# Swapping side chains on a phosphatase minibinder

The binder covers a largely loop-built surface of a low molecular weight phosphatase family protein, where leucines and phenylalanines lie among charged side chains.

Target sequence: MKKVLFICYGNVARSQMAEAFYNHITDSSDAISAGLLDFTPAKYVHPIKDVIDVMAEEGIDVSQNKVKFLTQDMLDNSEKVYVLCEKDKCPGFLLQSDKVTFWENISDPYQTSVNNFRDKRDLIKERVLSLIKN

Starting binder, 85 residues: SELKALGFDLEEIEETLRSASRKYVEARRKGPGNAAMAKAFVEVFAKFARELLSLDEVLEMIDRNAGELDEDFIKDLKEELKKLQ

Every structure and change in binding described here comes from computation, not measurement. Each step makes swaps in the binder and compares the result with the reference, the best design so far.

## Step 1: T16I/S19A

Q: What happens when helix 1 trades two hydroxyl side chains for nonpolar ones?

A: Predicted affinity rises. Like the threonine, I16 packs on target F39, and it also reaches A42. A19 gives up serine's hydrogen bond to target D38 and rests on P41, while binder K23 gains a salt bridge to D38. This patch seems to suit nonpolar packing. The variant becomes the reference.

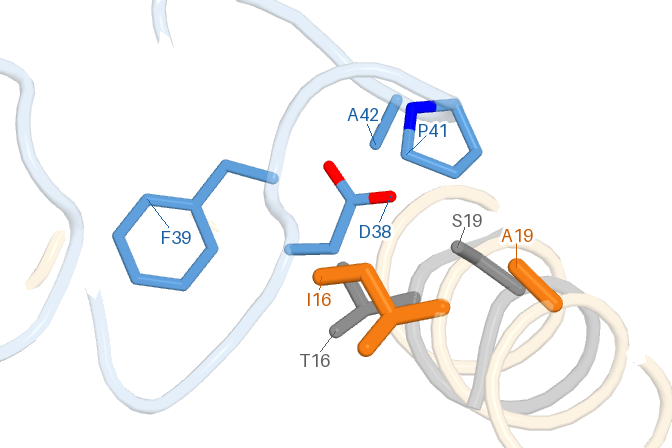
T16I/S19A beside target D38, F39, P41 and A42, with old side chains gray, new ones orange and target residues blue. Each close-up shows one of several predicted models, with close polar atoms joined by dashes; the description keeps to bonds found in a majority of the models.

## Step 2: E12K/A40K

Q: How does a lysine in each helix fare?

A: Predicted affinity falls sharply, and no reliable bound structure emerges. In the reference, E12 forms a salt bridge with target K43, and A40 lies against target F93. Lysine could repel the former and crowd the latter, but the effects cannot be separated.

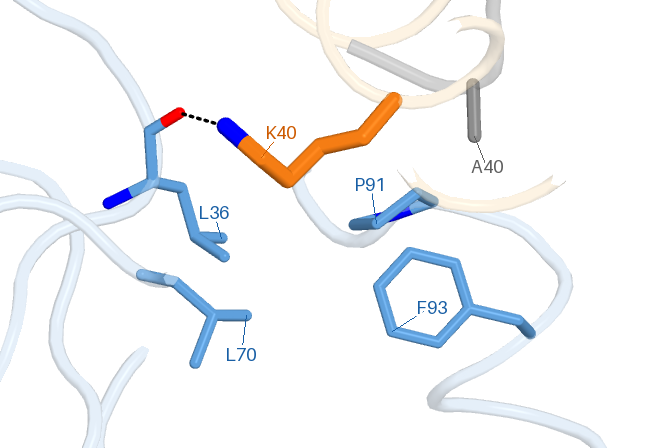
A40K with target L36, L70, P91 and F93.

## Step 3: E12Y/E15V

Q: What if two helix 1 glutamates lose their charge?

A: The variant is predicted to bind more weakly. Y12 keeps contact with target A42 but loses the salt bridge to K43. V15 still touches target P41 but leaves A42. New contacts near the binder's N-terminus apparently do not compensate.

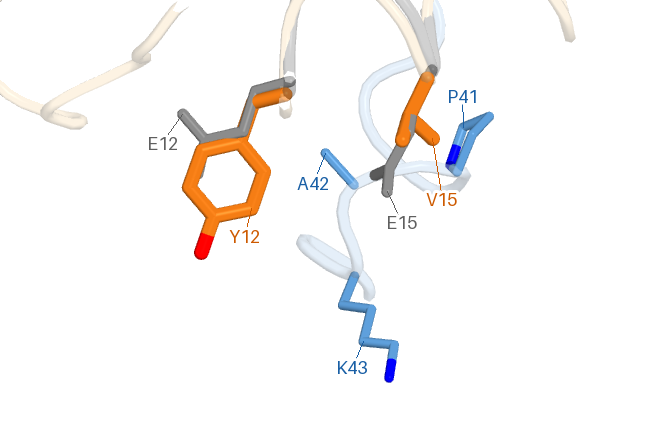
E12Y/E15V with target P41, A42 and K43.

## Step 4: I16K/A40V

Q: What do lysine in helix 1 and valine in helix 2 bring?

A: A steep fall in predicted affinity, with no dependable placement of the binder. K16 puts a charge where isoleucine packs on target F39 and A42. V40 adds bulk where alanine meets target F93. Either could be responsible.

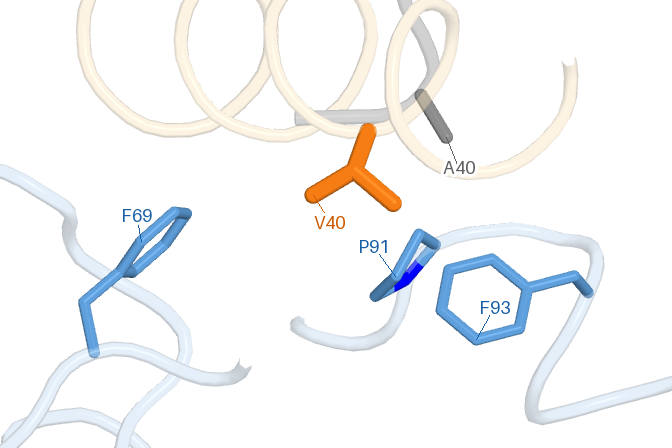
A40V with target F69, P91 and F93.

## Step 5: F45G/F48Y

Q: What follows from changing two phenylalanines in helix 2?

A: The design is predicted to bind much more weakly. G45 loses the packing on target L37, and glycine may also loosen the helix. F48 touches target Y9, L37 and F39, whereas Y48 keeps only F39. Uncovering L37 is a plausible cost.

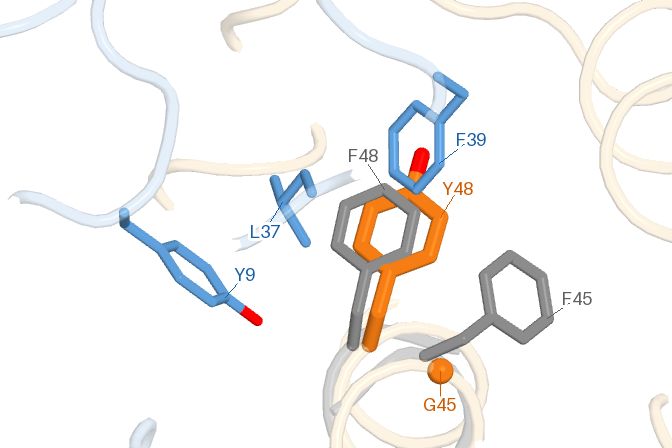
F45G/F48Y with target Y9, L37 and F39.

## Step 6: I16V/E51R

Q: How does a shorter side chain in helix 1 combine with a charge reversal in helix 2?

A: Predicted affinity falls. V16 keeps target F39 but loses A42. The salt bridge from E51 to target K89 gives way to two neighboring positive charges, which probably repel.

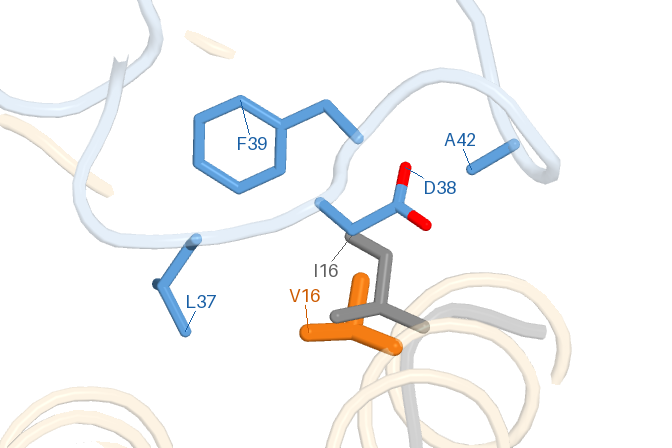
I16V with target L37, D38, F39 and A42.

## Step 7: S21N/F41I

Q: What comes of asparagine in helix 1 and isoleucine in helix 2?

A: This variant is predicted to bind more tightly. Neither S21 nor N21 makes lasting target contact. F41 packs on target L36, F69, L70 and F93, while I41 keeps only F69.

Elsewhere, binder I16 reaches target L37, A19 meets target D38, and K30 pairs with target D73, while the salt bridges from binder E12 and K23 disappear. The smaller side chain may let the helices settle differently, though neither swap is tested alone. This becomes the reference.

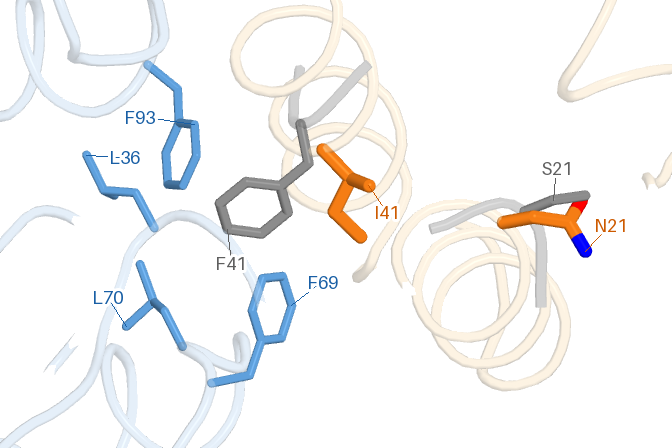
S21N/F41I with target L36, F69, L70 and F93.

## Step 8: E2M/V44G

Q: What do methionine near the N-terminus and glycine in helix 2 do?

A: Predicted affinity drops steeply, and the bound arrangement becomes uncertain. In the reference, E2 has no stable target contact, whereas V44 sits against target L36, L37 and P91. Removing that nonpolar side chain is the likelier cause.

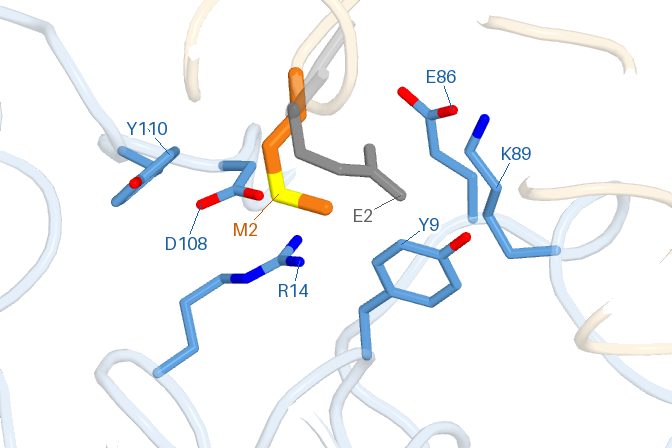
E2M, with the variant laid onto the earlier design's pose, and target Y9, R14, D108 and Y110.

## Step 9: S1I/E51L

Q: What if the first residue and a helix 2 glutamate turn hydrophobic?

A: Weaker binding is predicted. Position 1 stays off the target. L51 only grazes target Y9 and K89 and cannot replace glutamate's salt bridge to K89. Together with step 6, this suggests that the negative charge matters.

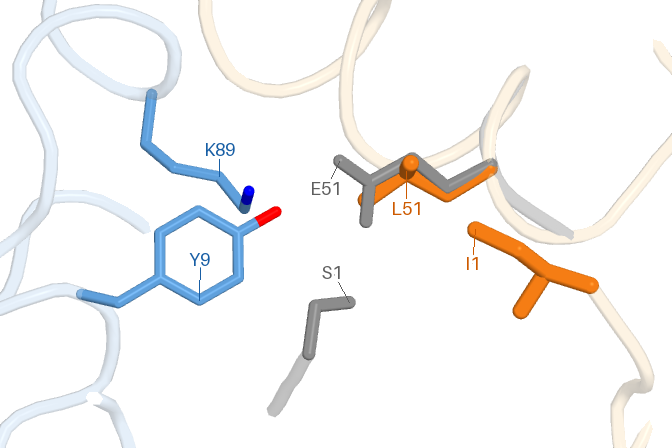
S1I/E51L with target Y9 and K89, the old binder laid onto the new pose.

## Step 10: N34Y/M37Y

Q: How do tyrosines fare in helix 2 and the loop before it?

A: Predicted affinity falls. Y34 touches target Q72, as asparagine does. Y37 keeps target L70 and T71, adds Q72 and hydrogen-bonds to the L70 backbone, but loses methionine's contact with F93. Binder K30 also parts from target D73. A rigid ring may fit here less well than a flexible chain.

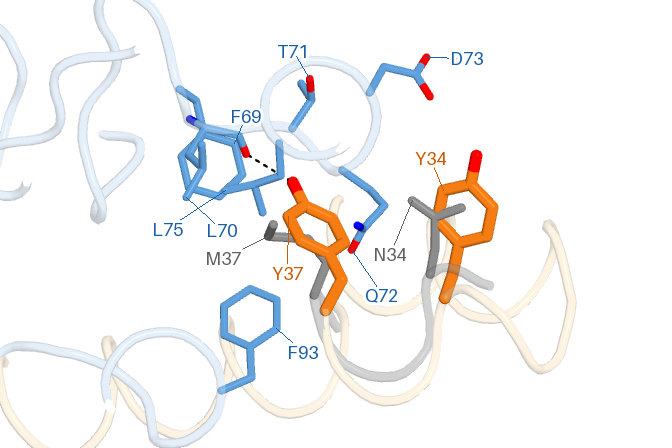
N34Y/M37Y with target L70, T71, Q72, D73 and F93.

## Step 11: K23A/M37E

Q: What results from removing a charge in helix 1 and adding one in helix 2?

A: Much weaker binding is predicted. A23 loses lysine's packing on target F69. E37 leaves target L70 and F93 and just brushes T71 and Q72, probably because a carboxylate suits nonpolar neighbors poorly. Both swaps remove packing, so both may contribute.

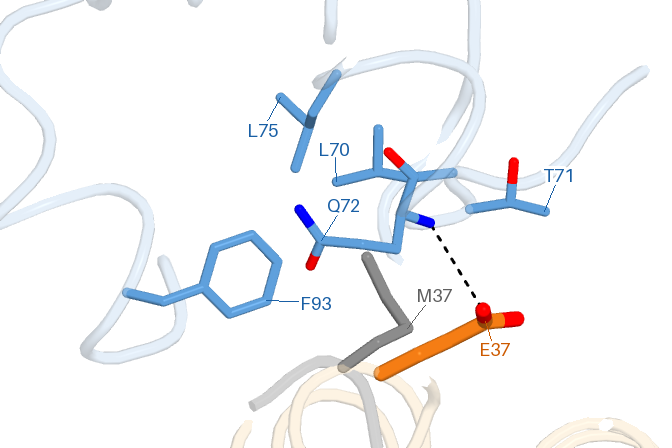
M37E with target L70, T71, Q72 and F93.

## Step 12: R22E/K47V

Q: What happens when each helix gives up a basic residue?

A: Predicted affinity falls. R22 only skims target P41, and E22 makes no lasting contact. V47 packs on target K89 but cannot make lysine's hydrogen bonds to the backbone of target D88 and C90, which looks like the more important loss.

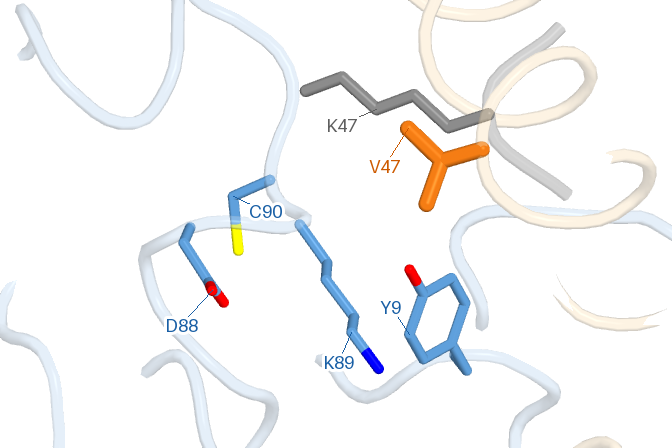
K47V with target D88, K89 and C90.

## Step 13: L6N/K23R

Q: What do asparagine in the opening loop and arginine in helix 1 bring?

A: Predicted affinity rises. Position 6 has no consistent target contact before or after. R23 keeps the packing on target F69 and adds hydrogen bonds to the backbone of target L36 and L70. Arginine's broad guanidinium group can bridge backbone carbonyls, a likely source of the gain. Both swaps enter the reference.

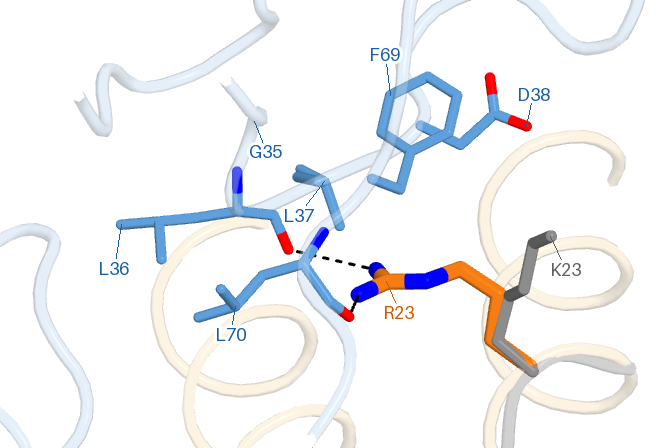
K23R with target L36, F69 and L70.

## Step 14: I16V/V44A

Q: What if a nonpolar side chain shrinks in each helix?

A: The design is predicted to bind far more weakly. V16 keeps target F39 but loses L37. A44 keeps target L37 but loses L36 and P91, and binder F45 also leaves L37. The nonpolar center seems underfilled.

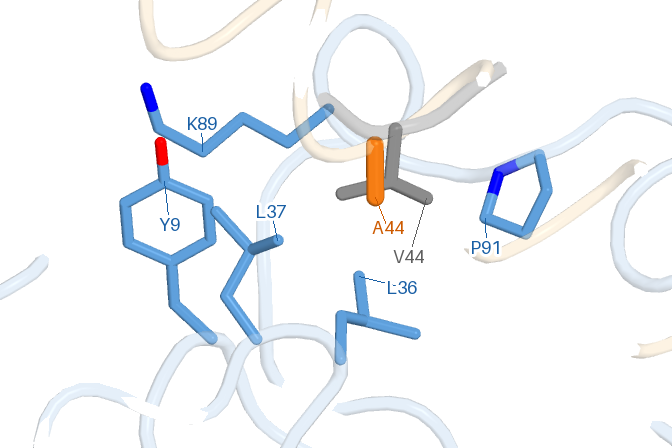
V44A with target L36, L37 and P91.

## Step 15: S1N/I16V

Q: How does valine in helix 1 fare alongside an N-terminal asparagine?

A: Predicted affinity is essentially unchanged, and the reference stays. Position 1 remains off the target, and V16 packs on target L37 and F39 as isoleucine does. This tolerance points to V44A as the main cost in step 14 and, less directly, to E51R in step 6.

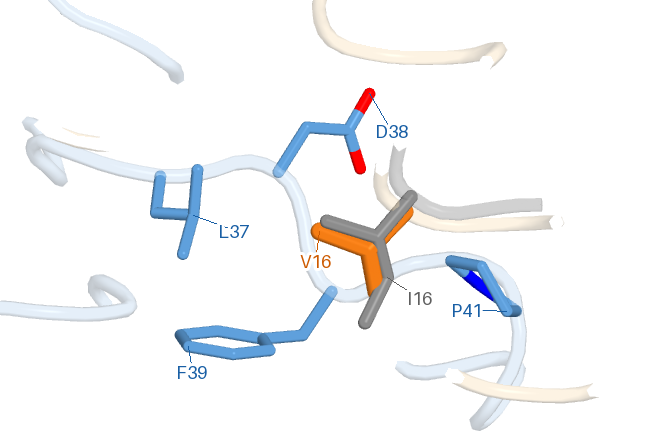
I16V with target L37, D38, F39 and P41.

## Step 16: R22K/M37L

Q: What do two conservative swaps, one per helix, do?

A: Predicted affinity falls. K22 loses arginine's faint contact with target P41. L37 of the binder keeps target L70, T71 and Q72 but misses F93, and binder K30 loses its salt bridge to target D73. Methionine's reach may be what counts.

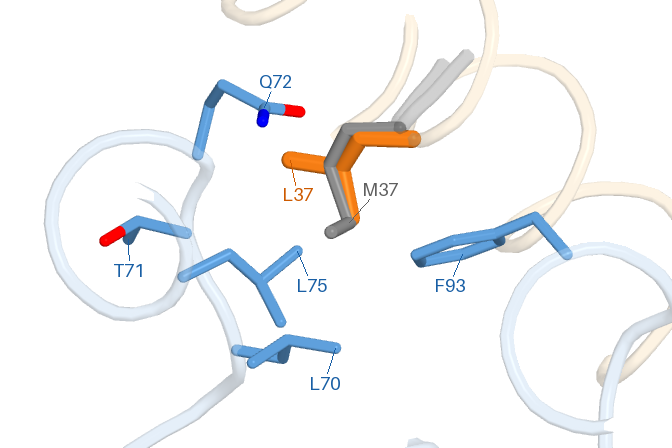
M37L with target L70, T71, Q72 and F93.

## Step 17: S1D/E2L

Q: What comes of changing the binder's first two residues?

A: Predicted affinity holds about level, so the reference stays. Neither position contacts the target steadily, before or after. Tolerance of leucine at position 2 supports V44G as the likelier cause in step 8.

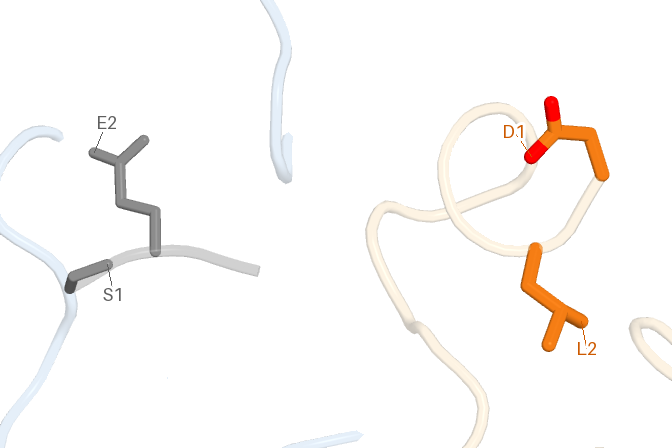
S1D/E2L, with the old binder laid onto the new pose and no target residue close enough to draw.

## What this target wants from a binder

The best design comes from step 13 and carries L6N/T16I/S19A/S21N/K23R/F41I. It is predicted to bind much more tightly than the start, with a confidently modelled interface.

Final binder: SELKANGFDLEEIEEILRAANRRYVEARRKGPGNAAMAKAIVEVFAKFARELLSLDEVLEMIDRNAGELDEDFIKDLKEELKKLQ

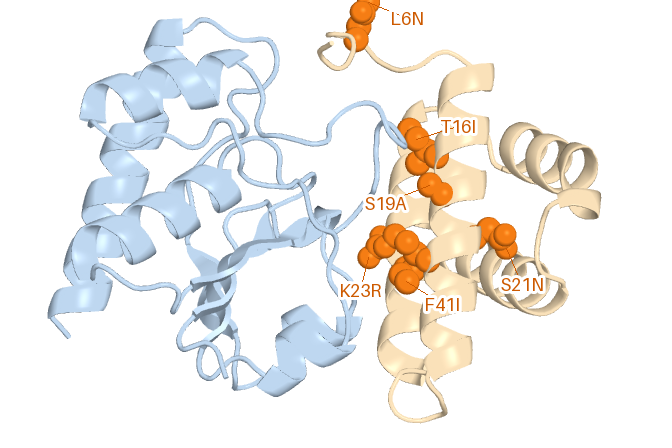
The final complex, target pale blue and binder pale orange, with side chains that differ from the start as orange spheres.

The predictions favor nonpolar cover over target L36, L37, F39 and P91, supplied by binder V44, F45, F48 and isoleucine or valine at 16. They also favor a flexible methionine at 37 reaching target F93, and small alanines at 19 and 40. Isoleucine serves at 41, at least alongside N21.

Around this center, they favor arginine at 23 and lysine at 47 for hydrogen bonds to the target backbone, and glutamate at 51 opposite target K89. Binder K30 adds a salt bridge to target D73, while positions 1 and 2 appear tolerant.

Since the swaps come in pairs, the cautions are inferences: avoid shrinking 44 or 45, enlarging 40, placing charge at 16 or 37, or removing the charges at 47 and 51.